The target is a DUF4406 domain-containing protein from Flavobacterium, and the binder is an 83-residue minibinder.

Target sequence: MKSTIHENQSLNKSMSKKIYIAGKITNEPFHHVVIKFKEAQTTIEKLGFEVVNPIVVVNNSTEPWESAMKTCLKAMLDCDGIVILPCWQLSRGAQIERQLAEDLDMMIFNYDSFGLKVLKARLCNNSQPLIQ

Starting binder sequence: SELRRRVVARLEAVAPQAPPRFRLAFRAAAFLAEYAPDEPLRELERIADEGARIVRRGTPEARQRLYDRLAEVFRRRFPGYSQ

Modelled complex:
Amino acid sequence: MKSTIHENQSLNKSMSKKIYIAGKITNEPFHHVVIKFKEAQTTIEKLGFEVVNPIVVVNNSTEPWESAMKTCLKAMLDCDGIVILPCWQLSRGAQIERQLAEDLDMMIFNYDSFGLKVLKARLCNNSQPLIQ
Amino acid sequence: SELRRRVVARLEAVAPQAPPRFRLAFRAAAFLAEYAPDEPLRELERIADEGARIVRRGTPEARQRLYDRLAEVFRRRFPGYSQ
Repeated sequence: MKSTIHENQSLNKSMSKKIYIAGKITNEPFHHVVIKFKEAQTTIEKLGFEVVNPIVVVNNSTEPWESAMKTCLKAMLDCDGIVILPCWQLSRGAQIERQLAEDLDMMIFNYDSFGLKVLKARLCNNSQPLIQ
Repeated sequence: SELRRRVVARLEAVAPQAPPRFRLAFRAAAFLAEYAPDEPLRELERIADEGARIVRRGTPEARQRLYDRLAEVFRRRFPGYSQ
């Protein structure tokens, strides 16, 4: 629906880069977790990237943690880079994701003003898309 | 889908009527509804309908029970989540 109405140029390109968000999910109120990942997703989308959000990726309400983790790792491995929320060091899941991304030489960016500038500089396509 | 758009809209409409500490819960629920499969989506619809009735006029206990139902929807999507 969204792409039919707005025709935003980044959504019509096969060149959009995919960014996975890693961060702490456990031991926090659910609404804090959901909103912090949603806000990160919105911010990264405004930079022109497609976002893979683990809150969105895990659609099965009955999966054990290990199965949900495997699903998220598969989604992360399909991404062009990973953005790490500030709380990641307090999360075993985020630590696993970061270590795997490092081992596979994926690009890793911190979620702060500097990291987002580097993300944009490294992965944003500066070639002018067709605007007409 | 029309069901999905209706549920999202209802959850977002409940949020400003709720006490401040619960407003994020309904906005979080609206975000979950955008991506939920049908079964969680139907549960979120039931929560939205009850919320429209009780977030301003219900007892503190009824509001807390409703927010606990929201948390349970999240917990079922993330089984390792203990809150």

Every structure and binding effect described here was computed; none was measured.

## Trial 1: F74M, R77I and Y81F

Tell me if F74M, R77I and Y81F together compromise binding.

Result: Yes, binding is predicted to be compromised, and the starting design remains the running best. All three positions lie on the binder's helix 4. There, Phe74 rests on the target's Phe30 and Val34, Arg77 hydrogen-bonds to Asn59, and Tyr81 covers Ile25, Thr26 and Phe30. The candidate has no reliable modelled pose, so its new contacts can't be read. Isoleucine can't replace arginine's hydrogen bond, which may contribute, but the three replacements aren't separated.

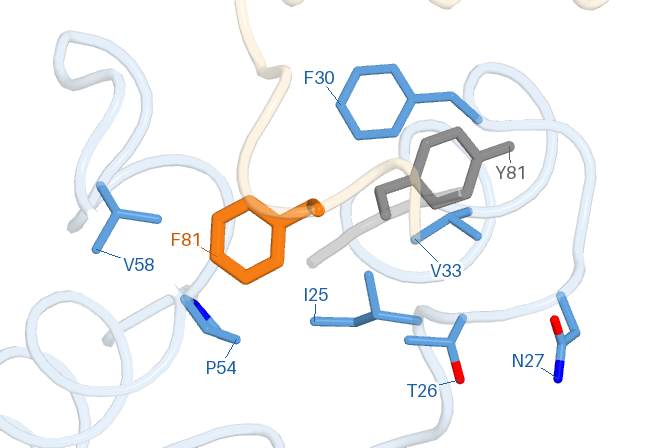
Close-up of Y81F, with the old side chain in gray, the new one in orange and target residues, including Ile25, Thr26 and Phe30, in blue. Each close-up shows one of several predicted models, with close polar atoms joined by dashes; some don't hold up in repeat predictions, and the text doesn't count them.

## Trial 2: L32E

Would L32E likely compromise the hold of the binder on the target?

Result: Yes, the hold is predicted to weaken, so leucine stays. Binder residue 32 is on helix 2, where Leu32 packs against the target's Val34. The model gives no trustworthy placement for Glu32. The likely problem is polarity: glutamate brings a negative charge to a spot where one greasy side chain was meeting another.

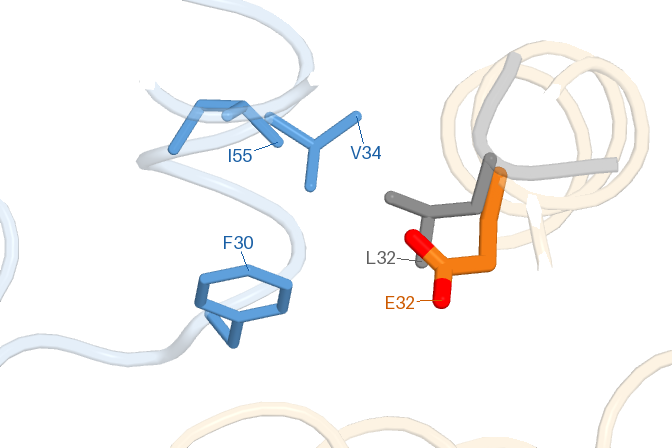
Close-up of L32E near the target's Phe30, Val34 and Ile55.

## Trial 3: A25N and Y35M

Can I order A25N with Y35M without worrying about losing binding?

Result: No, binding is expected to drop, and neither replacement is kept. Both positions are on helix 2 of the binder. Ala25 touches the target's His31, while Tyr35 lies against Val56. The candidate's pose is too uncertain to show what Asn25 and Met35 do instead. Methionine lacks tyrosine's aromatic ring and hydroxyl, which may matter, but the pair was tested only together.

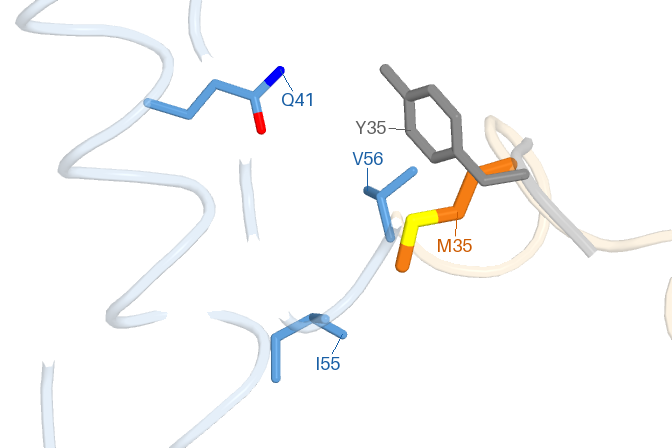
Close-up of Y35M near the target's Gln41, Ile55 and Val56.

## Trial 4: A25M, Y81F and Q83K

Explain whether the variant with A25M, Y81F and Q83K gains or loses affinity for the target compared with the running best.

Result: It is predicted to gain affinity, and all three replacements are carried forward. Met25 still meets the target's His31, now with a longer, greasy side chain. Phe81 keeps Ile25 and Phe30, gives up Thr26 and picks up Val58. In the loop at the binder's end, residue 83 moves from the target's Asn27 to Trp65. The unchanged Tyr35 also gains a hydrogen bond to Gln41. More nonpolar contact probably helps, though no single replacement can claim the gain.

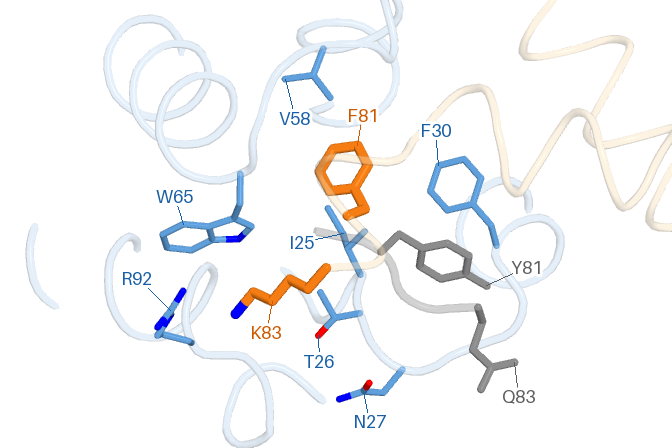
Close-up of Y81F and Q83K near target residues including Ile25, Phe30, Val58 and Trp65.

## Trial 5: M25L, L32A and F81L

Is the interaction with the target likely to be reinforced by M25L, L32A and F81L?

Result: No, it is predicted to be badly undermined, and the running best stands. Before the change, Met25 covers the target's His31, Leu32 packs on Val34, and Phe81 spans Ile25, Phe30 and Val58. No dependable pose emerges for the candidate. Alanine and leucine are smaller than the side chains they replace at 32 and 81, so lost nonpolar surface is a reasonable suspect. How the blame divides is unknown.

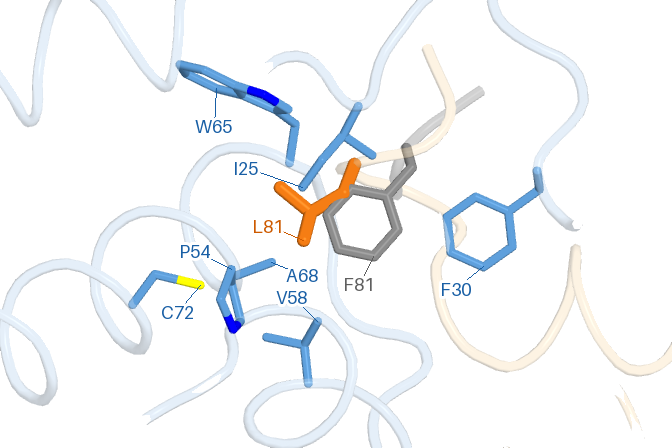
Close-up of F81L near target residues including Ile25, Phe30, Pro54 and Val58.

## Trial 6: R77H

Gain, loss or no change from R77H?

Result: A predicted loss, so arginine stays for now. In the running best, Arg77 on helix 4 hydrogen-bonds to the target's Asn59 and leans on Ser61. His77 comes only marginally close to Asn59 and Asn60, and the hydrogen bond is gone. Histidine is shorter than arginine, which probably leaves it with less reach.

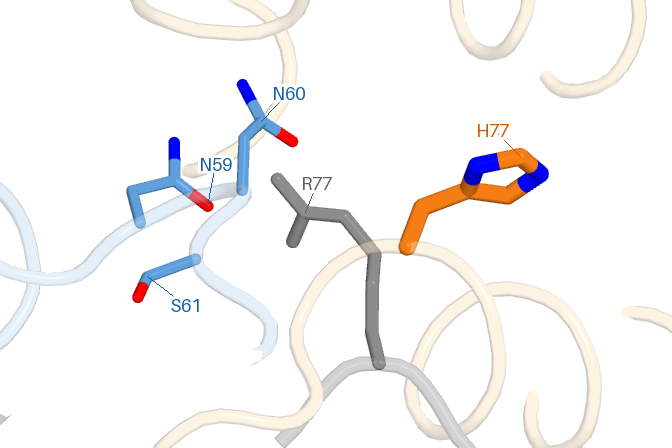
Close-up of R77H near the target's Asn59, Asn60 and Ser61.

## Trial 7: R77K and G80A

Tell me if R77K with G80A compromises binding.

Result: It doesn't; the pair is predicted to strengthen binding, and both replacements join the running best. Lys77 exchanges arginine's contacts with the target's Asn59 and Ser61 for packing on Phe30 and a side-chain hydrogen bond to the backbone of Val58. Ala80, like the glycine before it, makes only marginal contact. Elsewhere, binder Lys83 forms a salt bridge with the target's Glu66. Lysine's long, charged chain appears to suit position 77, but G80A came with it and may share the credit.

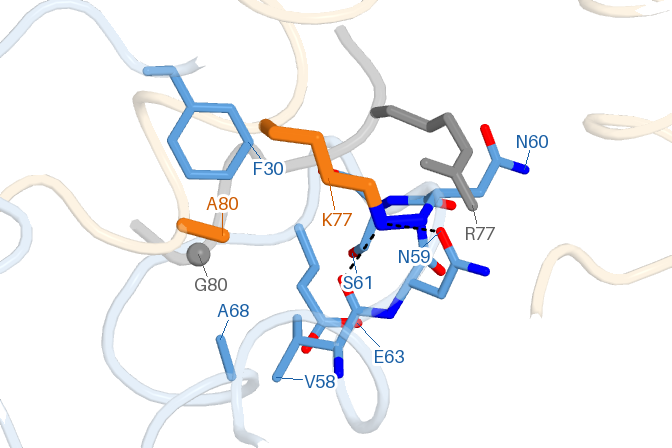
Close-up of R77K and G80A, with the old binder laid onto the new pose, near target residues including Phe30, Val58, Asn59 and Ser61.

## Trial 8: S82T

Would S82T likely compromise the hold of the binder on the target?

Result: Unlikely; the hold is predicted to stay about the same, and serine is retained. Residue 82 lies in the binder's final loop, at the margin of the interface. Both Ser82 and Thr82 only graze the target's Thr26 and Trp65. Threonine adds just one methyl group and keeps the hydroxyl, so a small effect is unsurprising.

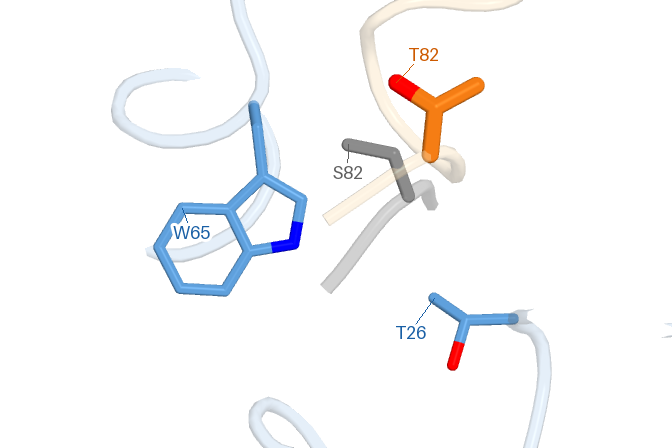
Close-up of S82T near the target's Thr26 and Trp65.

## Trial 9: P79R

Can I order P79R without worrying about losing binding?

Result: Yes, binding is expected to improve, and Arg79 is carried forward. Pro79, near the end of helix 4, has only slight contact with the target's Glu63 and Trp65, and Arg79 has no lasting contact at all. The visible gains are at its neighbours: Lys77 adds packing on Ile55 and a side-chain hydrogen bond to that residue's backbone, while Phe78 reaches Ile25. The benefit may therefore be indirect, since proline restricts a helix's backbone and arginine doesn't.

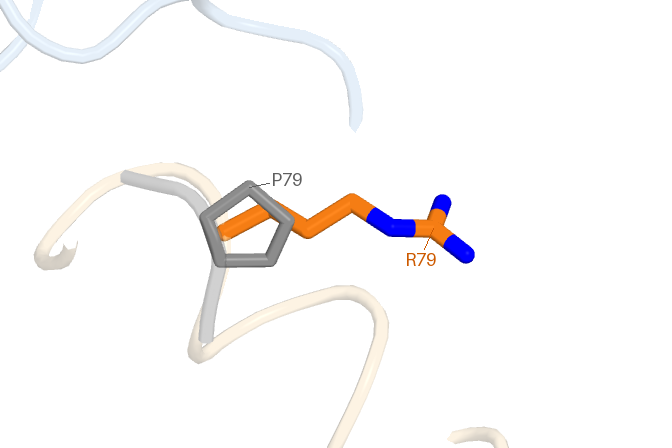
Close-up of P79R, with no target residue close enough to be drawn.

## Trial 10: L24I, A28R and F31V

Explain whether the L24I, A28R and F31V variant gains or loses affinity for the target compared with the running best.

Result: It is predicted to lose a great deal of affinity, and none of the three is kept. These helix 2 positions meet a largely nonpolar stretch of the target: Leu24 on His31, His32 and Ile35; Ala28 on His31, Val34 and Ile35; and Phe31 on Val34, Lys38, Gln41 and Val56. The candidate's own contacts can't be read with confidence. A large, charged arginine in place of a tiny alanine is a plausible source of trouble, but the test doesn't isolate it.

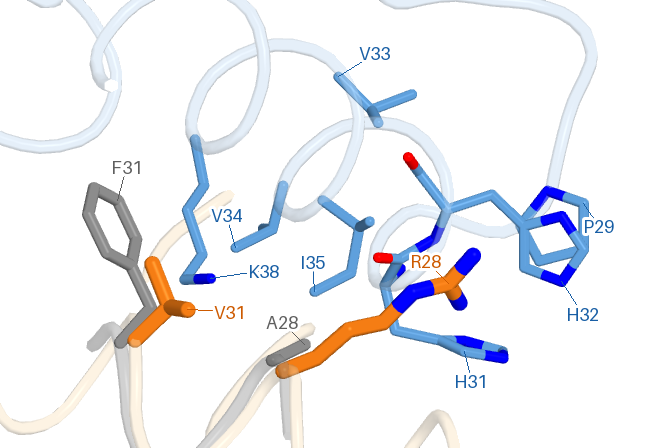
Close-up of A28R and F31V, with the variant laid onto the earlier design's pose, near target residues including His31, Val34, Ile35 and Lys38.

## Trial 11: Y35W, R76F and F81E

Is the interaction with the target likely to be reinforced by Y35W, R76F and F81E?

Result: No, it is predicted to be severely undermined, and the running best is unchanged. In that design, Tyr35 hydrogen-bonds to the target's Gln41 and packs on Val56, Arg76 just grazes Ser61, and Phe81 covers Ile25, Phe30, Pro54, Ile55 and Val58. The model settles on no clear arrangement for the replacements. Placing glutamate's charge among those nonpolar target residues is a likely contributor, although the other two changes remain entangled with it.

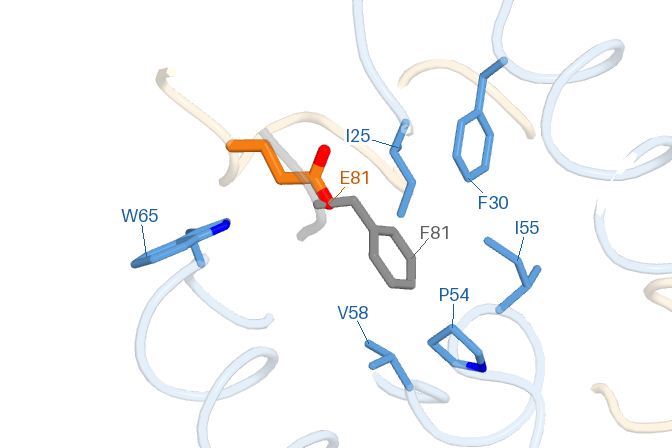
Close-up of F81E, with the variant laid onto the earlier design's pose, near target residues including Ile25, Phe30, Ile55 and Val58.

## Trial 12: F74N

Gain, loss or no change from F74N?

Result: A large predicted loss, so phenylalanine stays. Phe74, on helix 4, packs against the target's Phe30 and His31. Asn74 has only faint contact with the same two residues. Binder Arg27 newly touches Ile35, which evidently doesn't compensate. Asparagine is smaller and polar, so it probably can't supply the broad nonpolar surface that phenylalanine offers here.

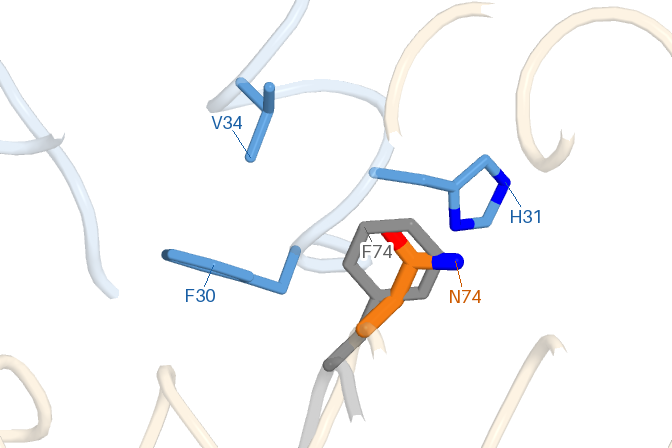
Close-up of F74N near the target's Phe30, His31 and Val34.

## Trial 13: L24Y and F74M

Tell me if L24Y with F74M compromises binding.

Result: Yes, binding is predicted to be compromised, and both original side chains remain. Tyr24 touches the same target residues as Leu24 did: His31, His32 and Ile35. Met74 keeps His31 but loses Phe30. Losing an aromatic side chain beside Phe30 may explain part of the drop, though L24Y could also contribute despite its unchanged contact list.

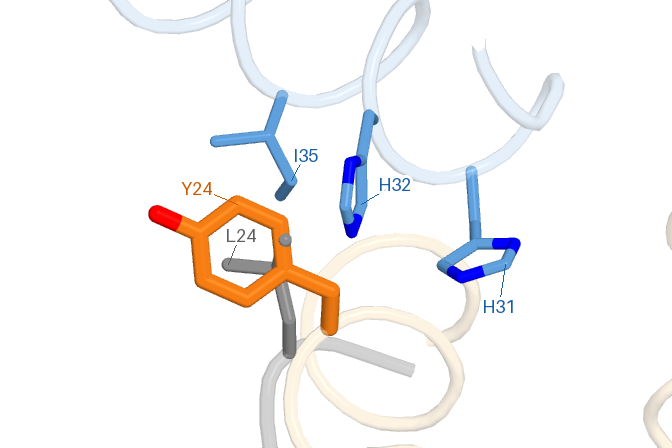
Close-up of L24Y near the target's His31, His32 and Ile35.

## Trial 14: Y35R, P37N and K83D

Would Y35R, P37N and K83D likely compromise the hold of the binder on the target?

Result: Yes, the hold is predicted to weaken, and the running best is kept. Arg35 still packs on the target's Val56 but loses tyrosine's hydrogen bond to Gln41; its backbone bonds to Asn59 instead. Asn37 stays on Asn59 and adds a backbone hydrogen bond. Asp83 stays on Trp65 but, with its charge reversed, pairs with Arg92 rather than Glu66. The new contacts seem not to repay the lost ones, and the test can't say which replacement costs most.

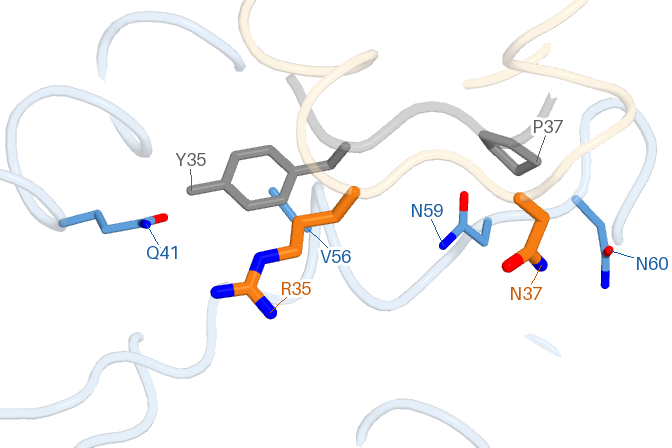
Close-up of Y35R and P37N near the target's Gln41, Val56, Asn59 and Asn60.

## Trial 15: P37L and F81L

Can I order P37L with F81L without worrying about losing binding?

Result: No, binding is expected to drop, and neither replacement is adopted. Leu37, in the loop after helix 2, still packs on the target's Asn59, just as Pro37 did. Leu81 keeps Ile25, Phe30, Ile55 and Val58 but loses Pro54. Binder Ala80 gains a contact with Ser61. Leucine's smaller, non-aromatic side chain may fill the space at 81 less well, but P37L is not cleared.

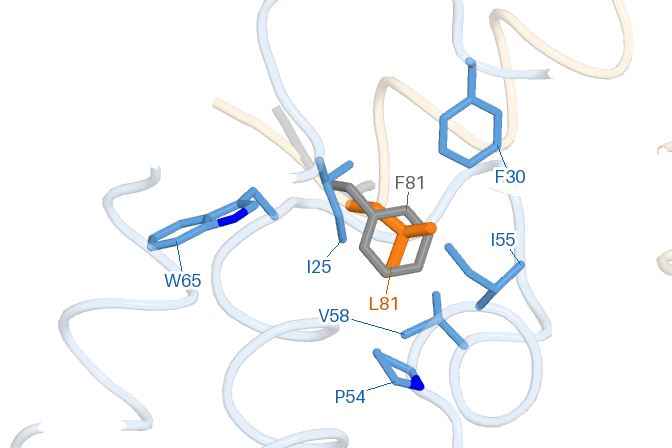
Close-up of F81L near target residues including Ile25, Phe30, Pro54 and Ile55.

## Trial 16: S82T

Explain whether the S82T variant, now built on a binder carrying Arg79, gains or loses affinity for the target compared with the running best.

Result: It is predicted to gain affinity, and Thr82 is carried forward. The residue itself still has only marginal contact, with the target's Thr26 and Trp65. Around it, Phe74 gains Val34, Arg75 gains Phe30 and Phe78 gains Val33, while Lys77 and Phe81 lose Phe30. These mixed shifts don't clearly explain the improvement. The same replacement made little difference before Arg79 was present, so its benefit deserves some doubt.

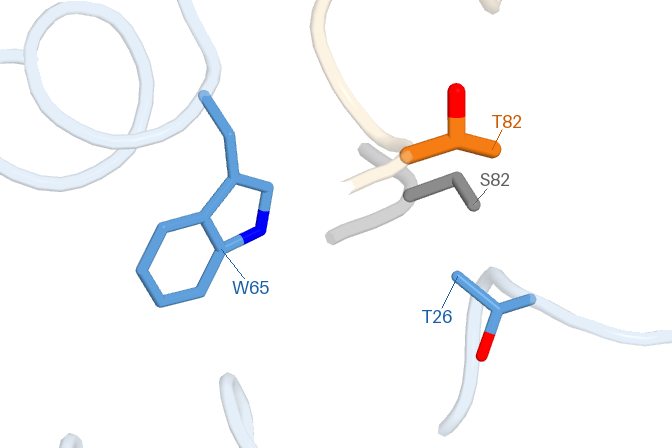
Close-up of S82T, on the binder carrying Arg79, near the target's Thr26 and Trp65.

## Trial 17: F81V

Is the interaction with the target likely to be reinforced by F81V?

Result: No, it is predicted to be strongly undermined, so phenylalanine stays. Val81 still reaches the target's Ile25, Ile55 and Val58 but loses Pro54. Two contacts elsewhere also vanish: Phe74 with Val34, and the Lys83 salt bridge with Glu66. Valine is nonpolar too, so the likelier shortfall is size: it offers much less surface than phenylalanine.

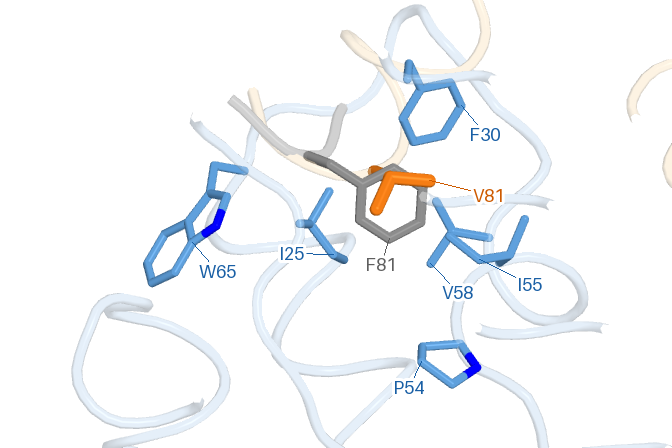
Close-up of F81V near target residues including Ile25, Pro54, Ile55 and Val58.

## Trial 18: L24F

Gain, loss or no change from L24F?

Result: A predicted loss, and leucine is retained. Leu24 touches the target's His31, His32 and Ile35, whereas Phe24 keeps only Ile35. Phe74 also loses its contact with Val34. Phenylalanine is nonpolar like leucine, so its bulkier, flat ring is probably what fits less well here.

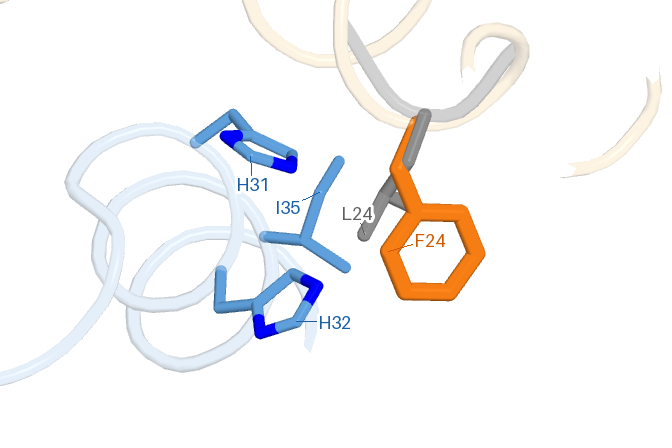
Close-up of L24F near the target's His31, His32 and Ile35.

## Trial 19: F81Y

Tell me if F81Y compromises binding.

Result: No, binding is predicted to stay about the same, and Phe81 is kept. Tyr81 holds on to the target's Ile25 and exchanges Pro54, Ile55 and Val58 for Thr26 and Trp65. Binder Arg27 gains a salt bridge with Glu39, Arg79 touches Ser61 and Thr82 touches Phe30. Against that, Arg75 loses Phe30, and Lys83 loses both Trp65 and its salt bridge with Glu66. Keeping an aromatic ring at 81 may be why the exchange roughly balances.

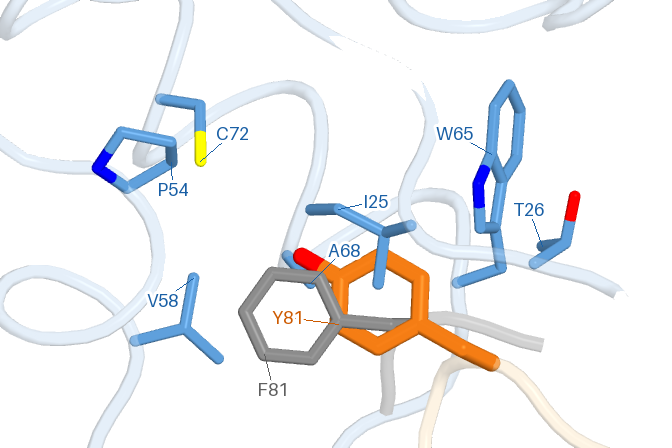
Close-up of F81Y near target residues including Ile25, Thr26, Pro54 and Trp65.

## The best design

The overall best is the running best from trial 16, carrying A25M, R77K, P79R, G80A, Y81F, S82T and Q83K. It is predicted to bind far better than the start.

Final binder sequence: SELRRRVVARLEAVAPQAPPRFRLMFRAAAFLAEYAPDEPLRELERIADEGARIVRRGTPEARQRLYDRLAEVFRRKFRAFTK

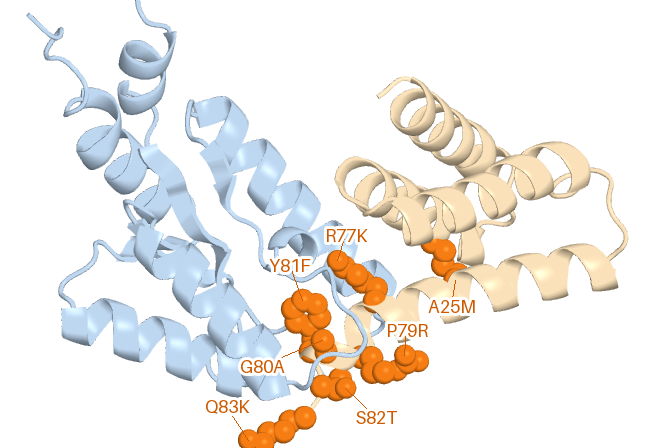
The whole final complex, with the target in pale blue, the binder in pale orange and the side chains that differ from the start as orange spheres.

## What this target wants from a binder

The predictions favor a mostly nonpolar binder surface built from two helices. On helix 2, Leu24, Met25, Ala28, Phe31, Leu32 and Tyr35 meet a target patch running from His31 to Gln41, plus Val56. Leucine at 24 outperforms phenylalanine, and glutamate at 32 is unfavorable. Small alanine at 28 and tyrosine at 35 look worth keeping, though their alternatives failed only in combinations.

On helix 4, positions 74 and 81 want large aromatic side chains against the region around Ile25, Phe30, Ile55 and Val58. Asparagine at 74 and valine at 81 are each predicted to be very costly. At 81, phenylalanine and tyrosine come out about equal.

Charge seems to belong at the rim. A long, basic side chain suits position 77, where histidine falls short and lysine does well alongside G80A. Lysine at 83 can rest on Trp65 and pair with Glu66. Position 79 favors arginine over proline even without direct contact, a reminder that not every useful change touches the target.

The main things to avoid are charge in the greasy core, shrinking the aromatic residues, and assuming that similar contacts mean similar binding.